Nanobody variants against holo-[acyl-carrier-protein] synthase

Target, holo-[acyl-carrier-protein] synthase from Bacillota: MVKGIGIDLIEINRVKEVFLRFPQKFVERIFTEAEQDYIFSHKNLYPYLAVRFAAKEAVMKSLGCGWGEIGFKEIEVIRNDSGKPGVRLSGRALQRAKNLKITEVLISLSHSRNYGIAQAVSQ

Starting nanobody: QVQLVESGGGLVQPGGSLRLSCAASGFTSDILSMGWYRQAPGKQRELVARFNRDGGTIYADSVKGRFTISGDNAKNTVYLQMNSLKPEDTAVYYCNALSISRGRRARLPNYWGQGTQVTVSS

Folding the sequences together gives this model.
Amino acid sequence: MVKGIGIDLIEINRVKEVFLRFPQKFVERIFTEAEQDYIFSHKNLYPYLAVRFAAKEAVMKSLGCGWGEIGFKEIEVIRNDSGKPGVRLSGRALQRAKNLKITEVLISLSHSRNYGIAQAVSQ
Amino acid sequence: QVQLVESGGGLVQPGGSLRLSCAASGFTSDILSMGWYRQAPGKQRELVARFNRDGGTIYADSVKGRFTISGDNAKNTVYLQMNSLKPEDTAVYYCNALSISRGRRARLPNYWGQGTQVTVSS
Repeated sequence: MVKGIGIDLIEINRVKEVFLRFPQKFVERIFTEAEQDYIFSHKNLYPYLAVRFAAKEAVMKSLGCGWGEIGFKEIEVIRNDSGKPGVRLSGRALQRAKNLKITEVLISLSHSRNYGIAQAVSQ
Repeated sequence: QVQLVESGGGLVQPGGSLRLSCAASGFTSDILSMGWYRQAPGKQRELVARFNRDGGTIYADSVKGRFTISGDNAKNTVYLQMNSLKPEDTAVYYCNALSISRGRRARLPNYWGQGTQVTVSS
């Protein structure tokens, strides 16, 4: 049974500009080390950066949360060997999911030249 | 050893122009972006402009239309053309280079120059 859904559409260049103003502070606040390793392994890193940021927004929406209730790093975008994206929850995000009887959060990610989009389904 | 060498600062009258340059050397990894920040006495360091490896640029609102950043990726050098200078532009200007290291663990080290003084006399 679906308990929540979230979607986030984002302009890649907007995320790029925020990142490049203060890159270390931005990535340390938003992304886990594993996410950083994946994003920065790409030559054209900005779509991957933006889409992973959108994924965290989408997952947060699917949990019915606002920022301040959970942290960005508590929603970790992971990747299996096939390259399909997944989500690992920790901390307050995990506790929120348990309280809502959510056992699984599924995501789907896509981007074009200028936009990234992420959808999350909590169930 | 990583070094950033700034040049081009100095004293100039209001309405004048200066051109700053910053050459980066000693990097063993890719430079993702270079730029200029400034700090006036008693103020926090603020962004002036950045030049990205892909050719994109970012400017602070206070300098947009007056300052132009450009770069030469092959030489790891960035230039800041400062036109229509105002007393409010008086500050120490710091070059910054953001690098990316993709070894076992990705890192985003950044490096700062020693700064060059720009003074716009009233």

The site is a helical surface of the target. Hydrophobic Phe19, Leu20, Pro23, Val27, Phe40 and Leu45 lie among basic Lys16 and Arg21, acidic Glu17, Glu33 and Asp37, and polar Gln24. The starting binder meets the region from Lys16 to Arg21 mainly with CDR2 and nearby framework, and the region from Pro23 to Phe40 with CDR3. Residues are numbered sequentially along each chain, without an antibody numbering scheme. All structures here are models, and every effect on binding is computed rather than measured.

Variant 1. Two CDR2 swaps go into the starting design: asparagine 52 to valine and glycine 56 to serine. Asn52 rests against target Leu20, while Gly56 has no consistent contact. Here the pair raises predicted binding, and the variant becomes the current lead. Val52 packs against target Tyr46, and Ser56 hydrogen-bonds to target Lys16. Either the more hydrophobic side chain or the added hydroxyl could account for the gain.

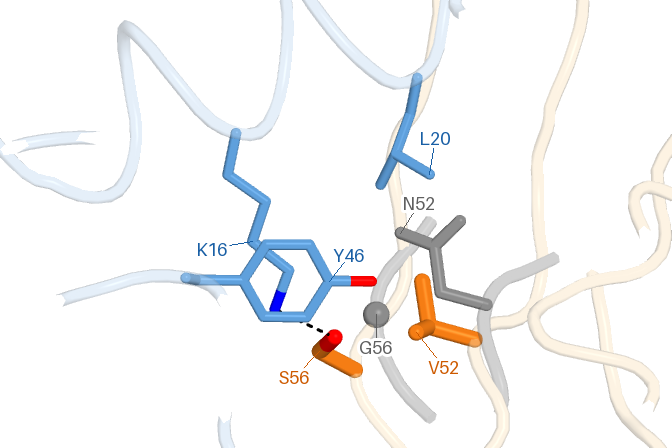
Asparagine 52 to valine and glycine 56 to serine near target Lys16, Leu20 and Tyr46, with old side chains gray, new ones orange and target residues blue. Dashes in these pictures mark polar contacts in a single prediction; the discussion ignores those that don't recur across predictions.

Variant 2. The swaps are leucine 32 to arginine in CDR1 and alanine 106 to aspartate in CDR3. Leu32 lies against target Phe19 and Leu45; Ala106 touches target Phe40 and hydrogen-bonds through its backbone to target Asp37. My guess from the model is that the pair weakens binding, so the current lead stays. Arg32 only grazes target His42, Lys43 and Leu45, and Asp106 holds no steady contact. Charge plausibly suits neither spot, one being hydrophobic and the other already acidic.

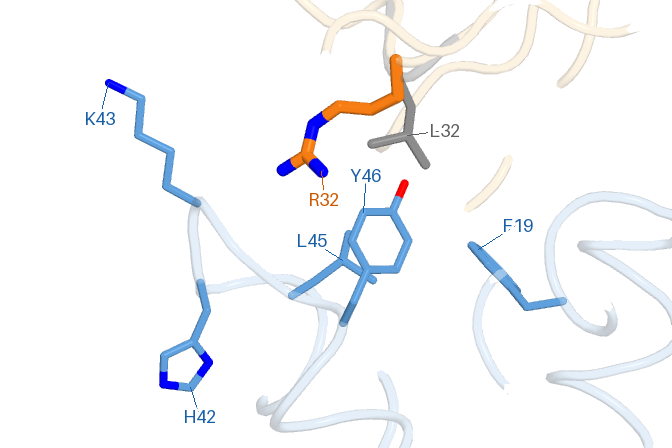
Leucine 32 to arginine, with target Phe19, His42, Lys43 and Leu45.

Variant 3. This variant takes arginine 102 to aspartate and leucine 108 to valine, both in CDR3. Arg102 hydrogen-bonds to the backbone of target Phe40, and Leu108 sits against target Phe19, Val27 and Phe40. Introduced into the binder, the swaps give a predicted affinity that is severely compromised, and both are dropped. The model finds no reliable placement for the binder. Aspartate cannot donate arginine's hydrogen bond and valine has less reach than leucine, but their effects cannot be separated.

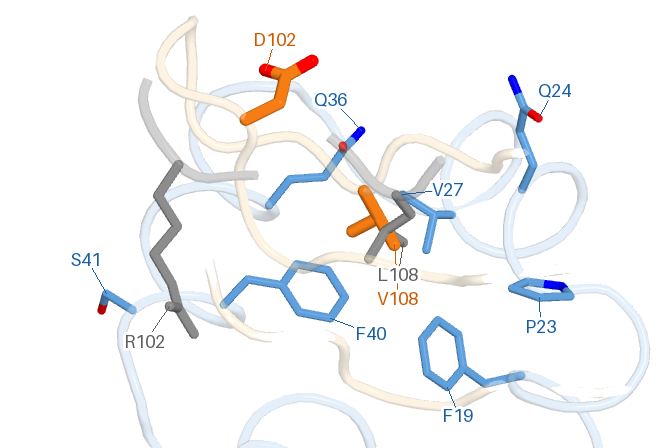
Arginine 102 to aspartate and leucine 108 to valine, with target Phe19, Val27 and Phe40.

Variant 4. The swaps are aspartate 54 to threonine in CDR2 and leucine 108 to isoleucine. Asp54 forms a salt bridge with target Lys16, and Leu108 contacts target Phe19, Val27 and Phe40. Here the pair sharply lowers predicted binding and is set aside. Again the docking is too uncertain to read contacts from. Threonine gives up the charge, and isoleucine, like valine, branches close to the backbone, which may fit this hydrophobic patch poorly.

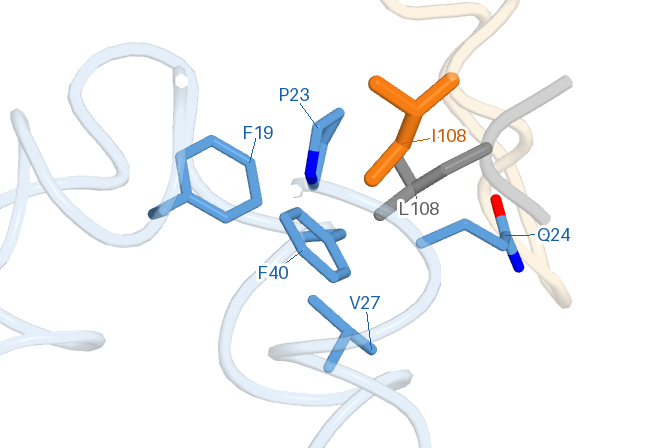
Leucine 108 to isoleucine, with target Phe19, Val27 and Phe40.

Variant 5. A single CDR3 swap takes asparagine 110 to glutamate. In the current lead, Asn110 only brushes target Pro23. My guess from the prediction is that the swap strengthens binding, and this becomes the current lead. Glu110 lies against target Gln24. Its extra length may help it settle beside that polar side chain, though no salt bridge appears to explain a preference for the charge.

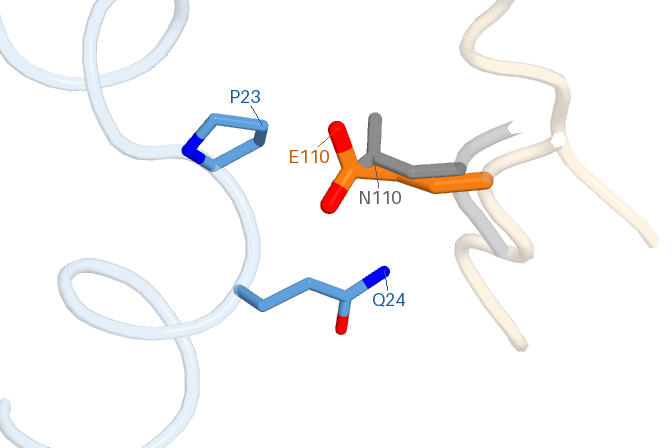
Asparagine 110 to glutamate, with target Pro23 and Gln24.

Variant 6. The CDR3 swaps are arginine 105 to phenylalanine and alanine 106 to leucine. Arg105 forms salt bridges with target Glu33 and Asp37, while Ala106 has its backbone bond to Asp37 and touches target Phe40. Together they give a computed affinity that is reduced, and neither is kept. Phe105 rests on target Glu33, and Leu106 on Gln36 and Phe40. The salt bridges and backbone bond are gone, and the new packing apparently does not make up for them.

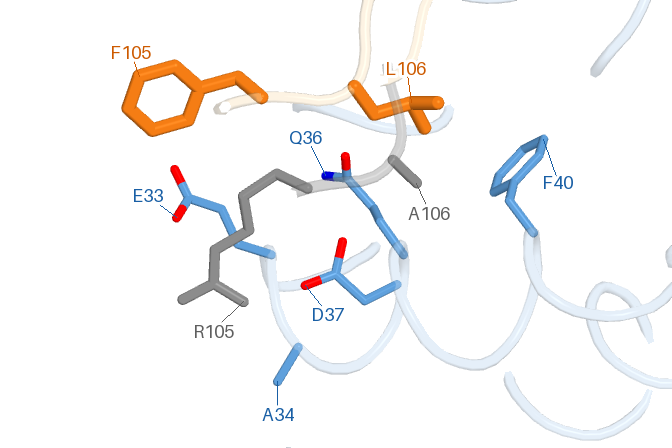
Arginine 105 to phenylalanine and alanine 106 to leucine, with target Glu33, Gln36, Asp37 and Phe40.

Variant 7. This one takes serine 56 to aspartate and glutamate 110 to lysine. Ser56 hydrogen-bonds to target Lys16, and Glu110 lies against target Gln24. Here the pair lowers modelled binding by a wide margin, so the current lead stands. Asp56 gains a salt bridge to Lys16, and Lys110 shifts to target Pro23. These contacts do not explain so large a drop, although reversing the charge at 110 or crowding a second acid beside binder Asp54 could contribute.

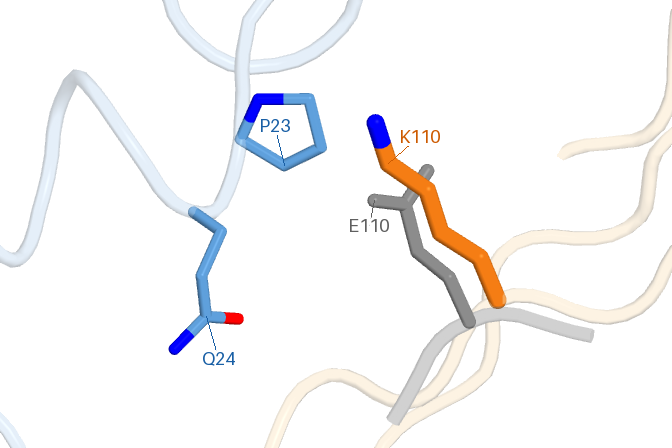
Glutamate 110 to lysine, with target Pro23 and Gln24.

Variant 8. The swaps are isoleucine 58 to leucine in CDR2 and proline 109 to alanine in CDR3. Ile58 packs against target Glu17 and Leu20, while Pro109 just grazes target Gln24. My guess, on the computed evidence, is that they strengthen binding, and both enter the current lead. Leu58 keeps the old contacts and adds target Arg21. Ala109 still contributes little directly, but neighboring Leu108 now also meets target Pro23 and Gln24. Leucine's shape may fit better, or removing proline may let CDR3 settle closer.

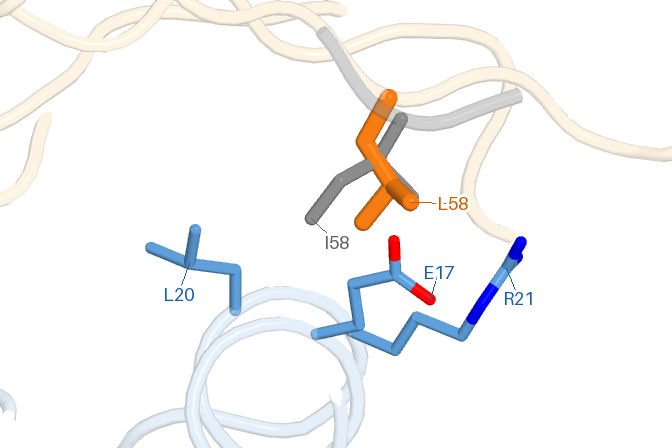
Isoleucine 58 to leucine, with target Glu17, Leu20 and Arg21.

Variant 9. The swaps are leucine 58 to glycine and alanine 106 to serine. Leu58 covers target Glu17, Leu20 and Arg21; Ala106 contacts target Asp37 and Phe40. In the binder, the pair gives a predicted affinity that is badly compromised, and it goes no further. Ser106 reproduces alanine's contacts, but Gly58 has no lasting ones. Binder Tyr37, Leu47 and Arg50 also lose contacts with target Leu20 and Arg21, suggesting that the missing side chain at 58 loosens this whole side.

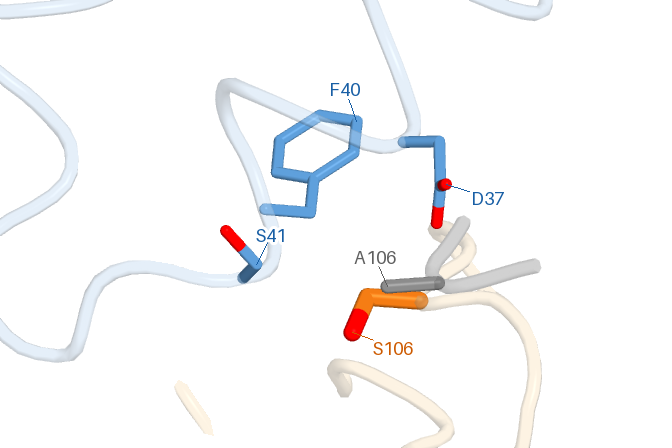
Alanine 106 to serine, with target Asp37 and Phe40.

Variant 10. In CDR3, the swaps are isoleucine 100 to tyrosine and arginine 105 to methionine. Ile100 leans on target Phe40, while Arg105 pairs with target Glu33 and packs against Asp37. Here the swaps greatly lower predicted binding and are discarded. Tyr100 still meets Phe40, but Met105 has no stable contact, and binder Ala106 loses both Asp37 and Phe40. The bulkier ring may displace the loop, or methionine may fail to hold it on the acidic patch.

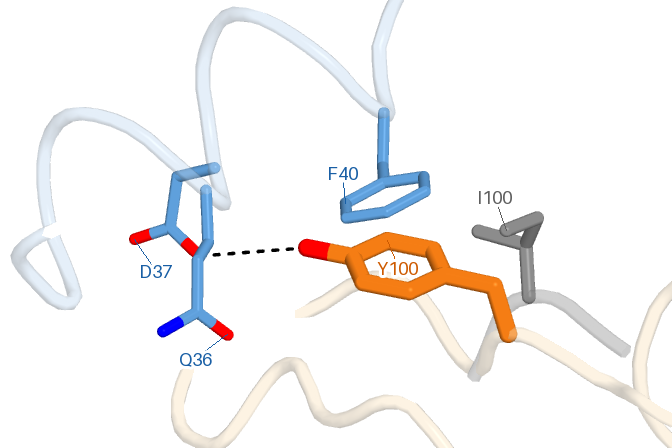
Isoleucine 100 to tyrosine, with target Gln36, Asp37 and Phe40.

Variant 11. This variant takes leucine 58 to tyrosine and arginine 105 to tyrosine. Leu58 touches target Glu17, Leu20 and Arg21, and Arg105 engages target Glu33 and Asp37. My guess from the model is that the pair leaves binding about unchanged, and the current lead is retained. Tyr58 keeps Glu17 and Leu20, while Tyr105 rests on Asp37. The salt bridge at 105 therefore looks dispensable in this combination, though one swap could be offsetting the other.

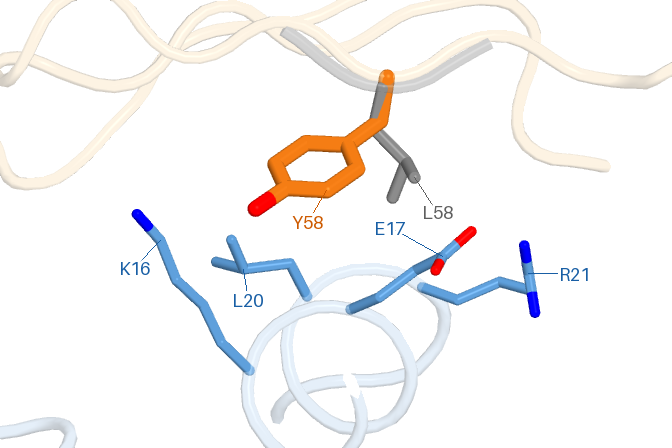
Leucine 58 to tyrosine, with target Glu17, Leu20 and Arg21.

Variant 12. The swaps are serine 33 to alanine in CDR1 and alanine 106 to asparagine. Ser33 hardly reaches target Leu20; Ala106 bonds through its backbone to target Asp37 and touches Phe40. Introduced together, they give a predicted affinity that is improved, making this the current lead. Ala33 has no regular contact. Asn106 keeps alanine's interactions and adds hydrogen bonds to both the side chain and backbone of Asp37. A neutral amide suits that acidic partner and is the likelier source of the gain, though it is not tested alone.

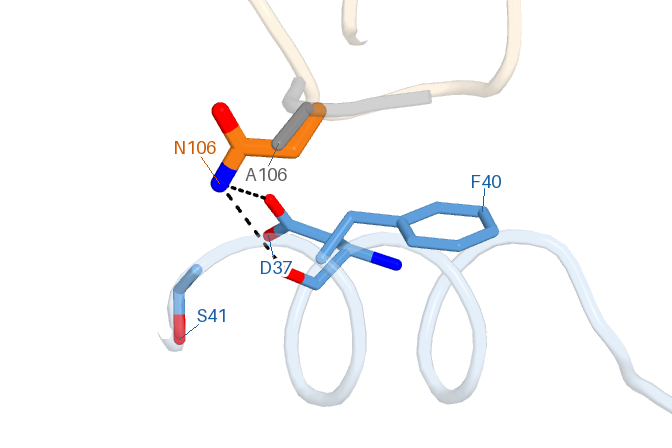
Alanine 106 to asparagine, with target Asp37 and Phe40.

Variant 13. The swaps are leucine 32 to tyrosine and leucine 58 to lysine. Leu32 sits on target Phe19 and Leu45, and Leu58 on target Glu17, Leu20 and Arg21. Here the pair steeply lowers computed binding and is not carried forward. Tyr32 keeps Leu45 and hydrogen-bonds to target Tyr46 but leaves Phe19. Lys58 loses the packing and brings a positive charge near Arg21. Repulsion and lost hydrophobic contact may both count.

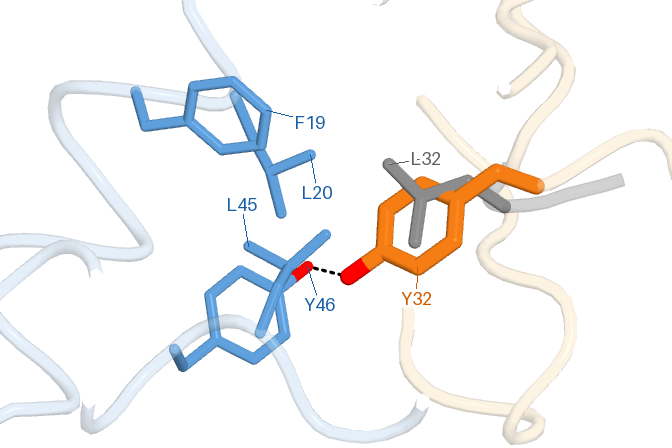
Leucine 32 to tyrosine, with target Phe19, Leu45 and Tyr46.

Variant 14. The only swap is leucine 108 to arginine. Leu108 now contacts target Phe19, Pro23, Gln24 and Phe40, with a backbone hydrogen bond to Gln24. My guess from the prediction is that the swap weakens binding, so leucine stays. Arg108 retains packing on Pro23, Gln24 and Phe40 but loses Phe19 and the hydrogen bond. Its long aliphatic stem probably mimics leucine in part, while its charged tip suits the hydrophobic patch poorly.

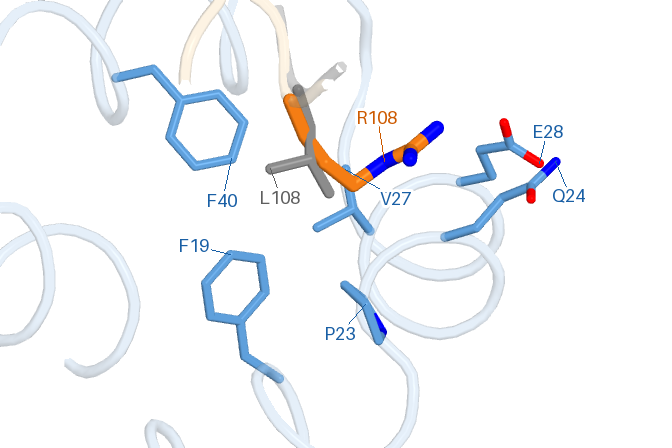
Leucine 108 to arginine, with target Phe19, Pro23, Gln24 and Phe40.

Variant 15. This variant takes arginine 102 to lysine. Arg102 hydrogen-bonds to the backbone of target Phe40. Introduced into the binder, the swap gives a modelled affinity that is roughly conserved, and the current lead keeps arginine. Lys102 makes the same bond, suggesting that either long, basic donor can serve here.

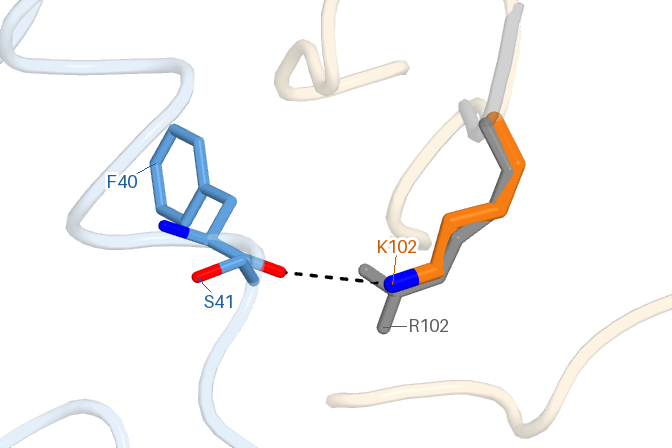
Arginine 102 to lysine, with target Phe40 and Ser41.

Variant 16. The swaps are leucine 58 to tyrosine and asparagine 106 to threonine. Leu58 packs against target Glu17, Leu20 and Arg21; Asn106 hydrogen-bonds to target Asp37 and rests on Phe40. Here the pair lowers predicted binding heavily, and both are rejected. Tyr58 trades Arg21 for target Lys16. Thr106 keeps the backbone bond and Phe40 but loses the amide's bonds to Asp37, and binder Arg102 releases Phe40. Since Tyr58 appears tolerated in variant 11, threonine is the stronger suspect.

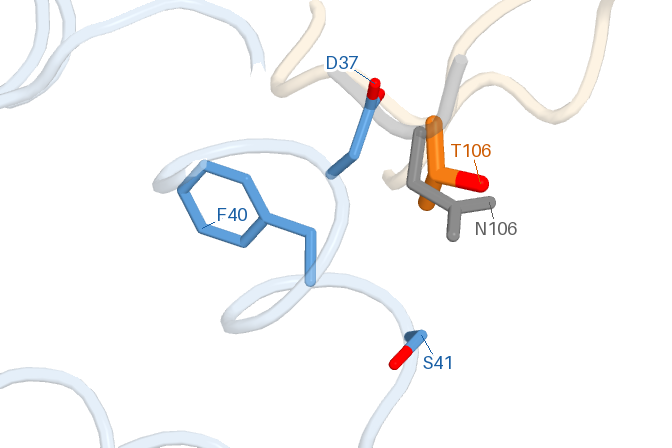
Asparagine 106 to threonine, with target Asp37 and Phe40.

Variant 17. The swaps are leucine 32 to isoleucine and isoleucine 100 to aspartate. Leu32 touches target Phe19 and Leu45, and Ile100 touches target Phe40. My guess from the model is that the pair greatly weakens binding, leaving the current lead in place. Ile32 moves over to Phe40, which Asp100 scarcely reaches, and binder Arg102 and Asn106 each lose a hydrogen bond. A carboxylate is a poor partner for an aromatic face and may unseat CDR3, though the altered shape at 32 could also matter.

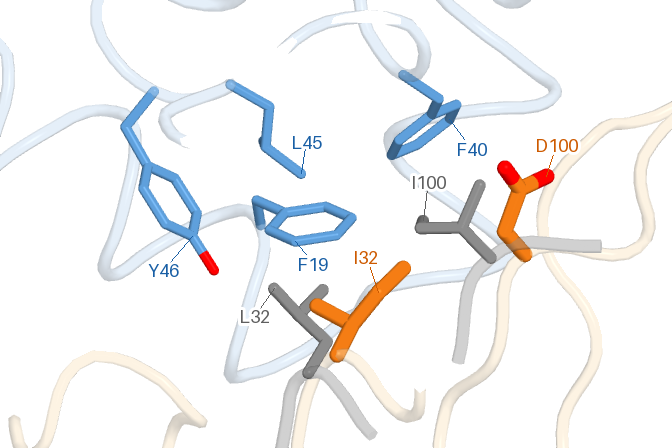
Leucine 32 to isoleucine and isoleucine 100 to aspartate, with target Phe19, Phe40 and Leu45.

The best design overall is variant 12, which carries Ala33, Val52, Ser56, Leu58, Asn106, Ala109 and Glu110. Its interface is modelled with confidence, and its predicted binding is far better than that of the starting nanobody.

Final sequence: QVQLVESGGGLVQPGGSLRLSCAASGFTSDILAMGWYRQAPGKQRELVARFVRDGSTLYADSVKGRFTISGDNAKNTVYLQMNSLKPEDTAVYYCNALSISRGRRNRLAEYWGQGTQVTVSS

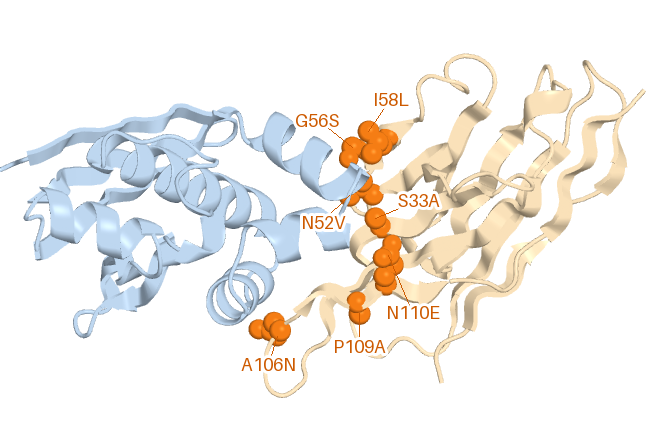
The whole final complex, with the target pale blue, the binder pale orange and side chains that differ from the start as orange spheres.

The predictions favor a binder that covers the target's hydrophobic residues with well-fitted aliphatic side chains: Leu32 against target Phe19 and Leu45, Ile100 against Phe40, and Leu108 across Phe19, Pro23 and Phe40. Every variant that changes one of these three fares worse, even with a close chemical relative, although only arginine at 108 is tested alone. Target Leu20 and its neighbors are best served by binder Val52 and Leu58, with tyrosine at 58 tolerated in one pairing.

Around that core, the predictions favor specific polar partners. Binder Asp54 and Ser56 meet target Lys16, Glu110 lies beside target Gln24, and arginine or lysine at 102 bonds to the backbone of target Phe40. On the acidic patch, binder Asn106 hydrogen-bonds to Asp37 and Arg105 pairs with Glu33, though tyrosine may stand in at 105. The models argue against charges at 32, 100 and 108, glycine or lysine at 58, and an acid at 102 or 106. Most of these warnings come from paired swaps, so they are less certain for any one position.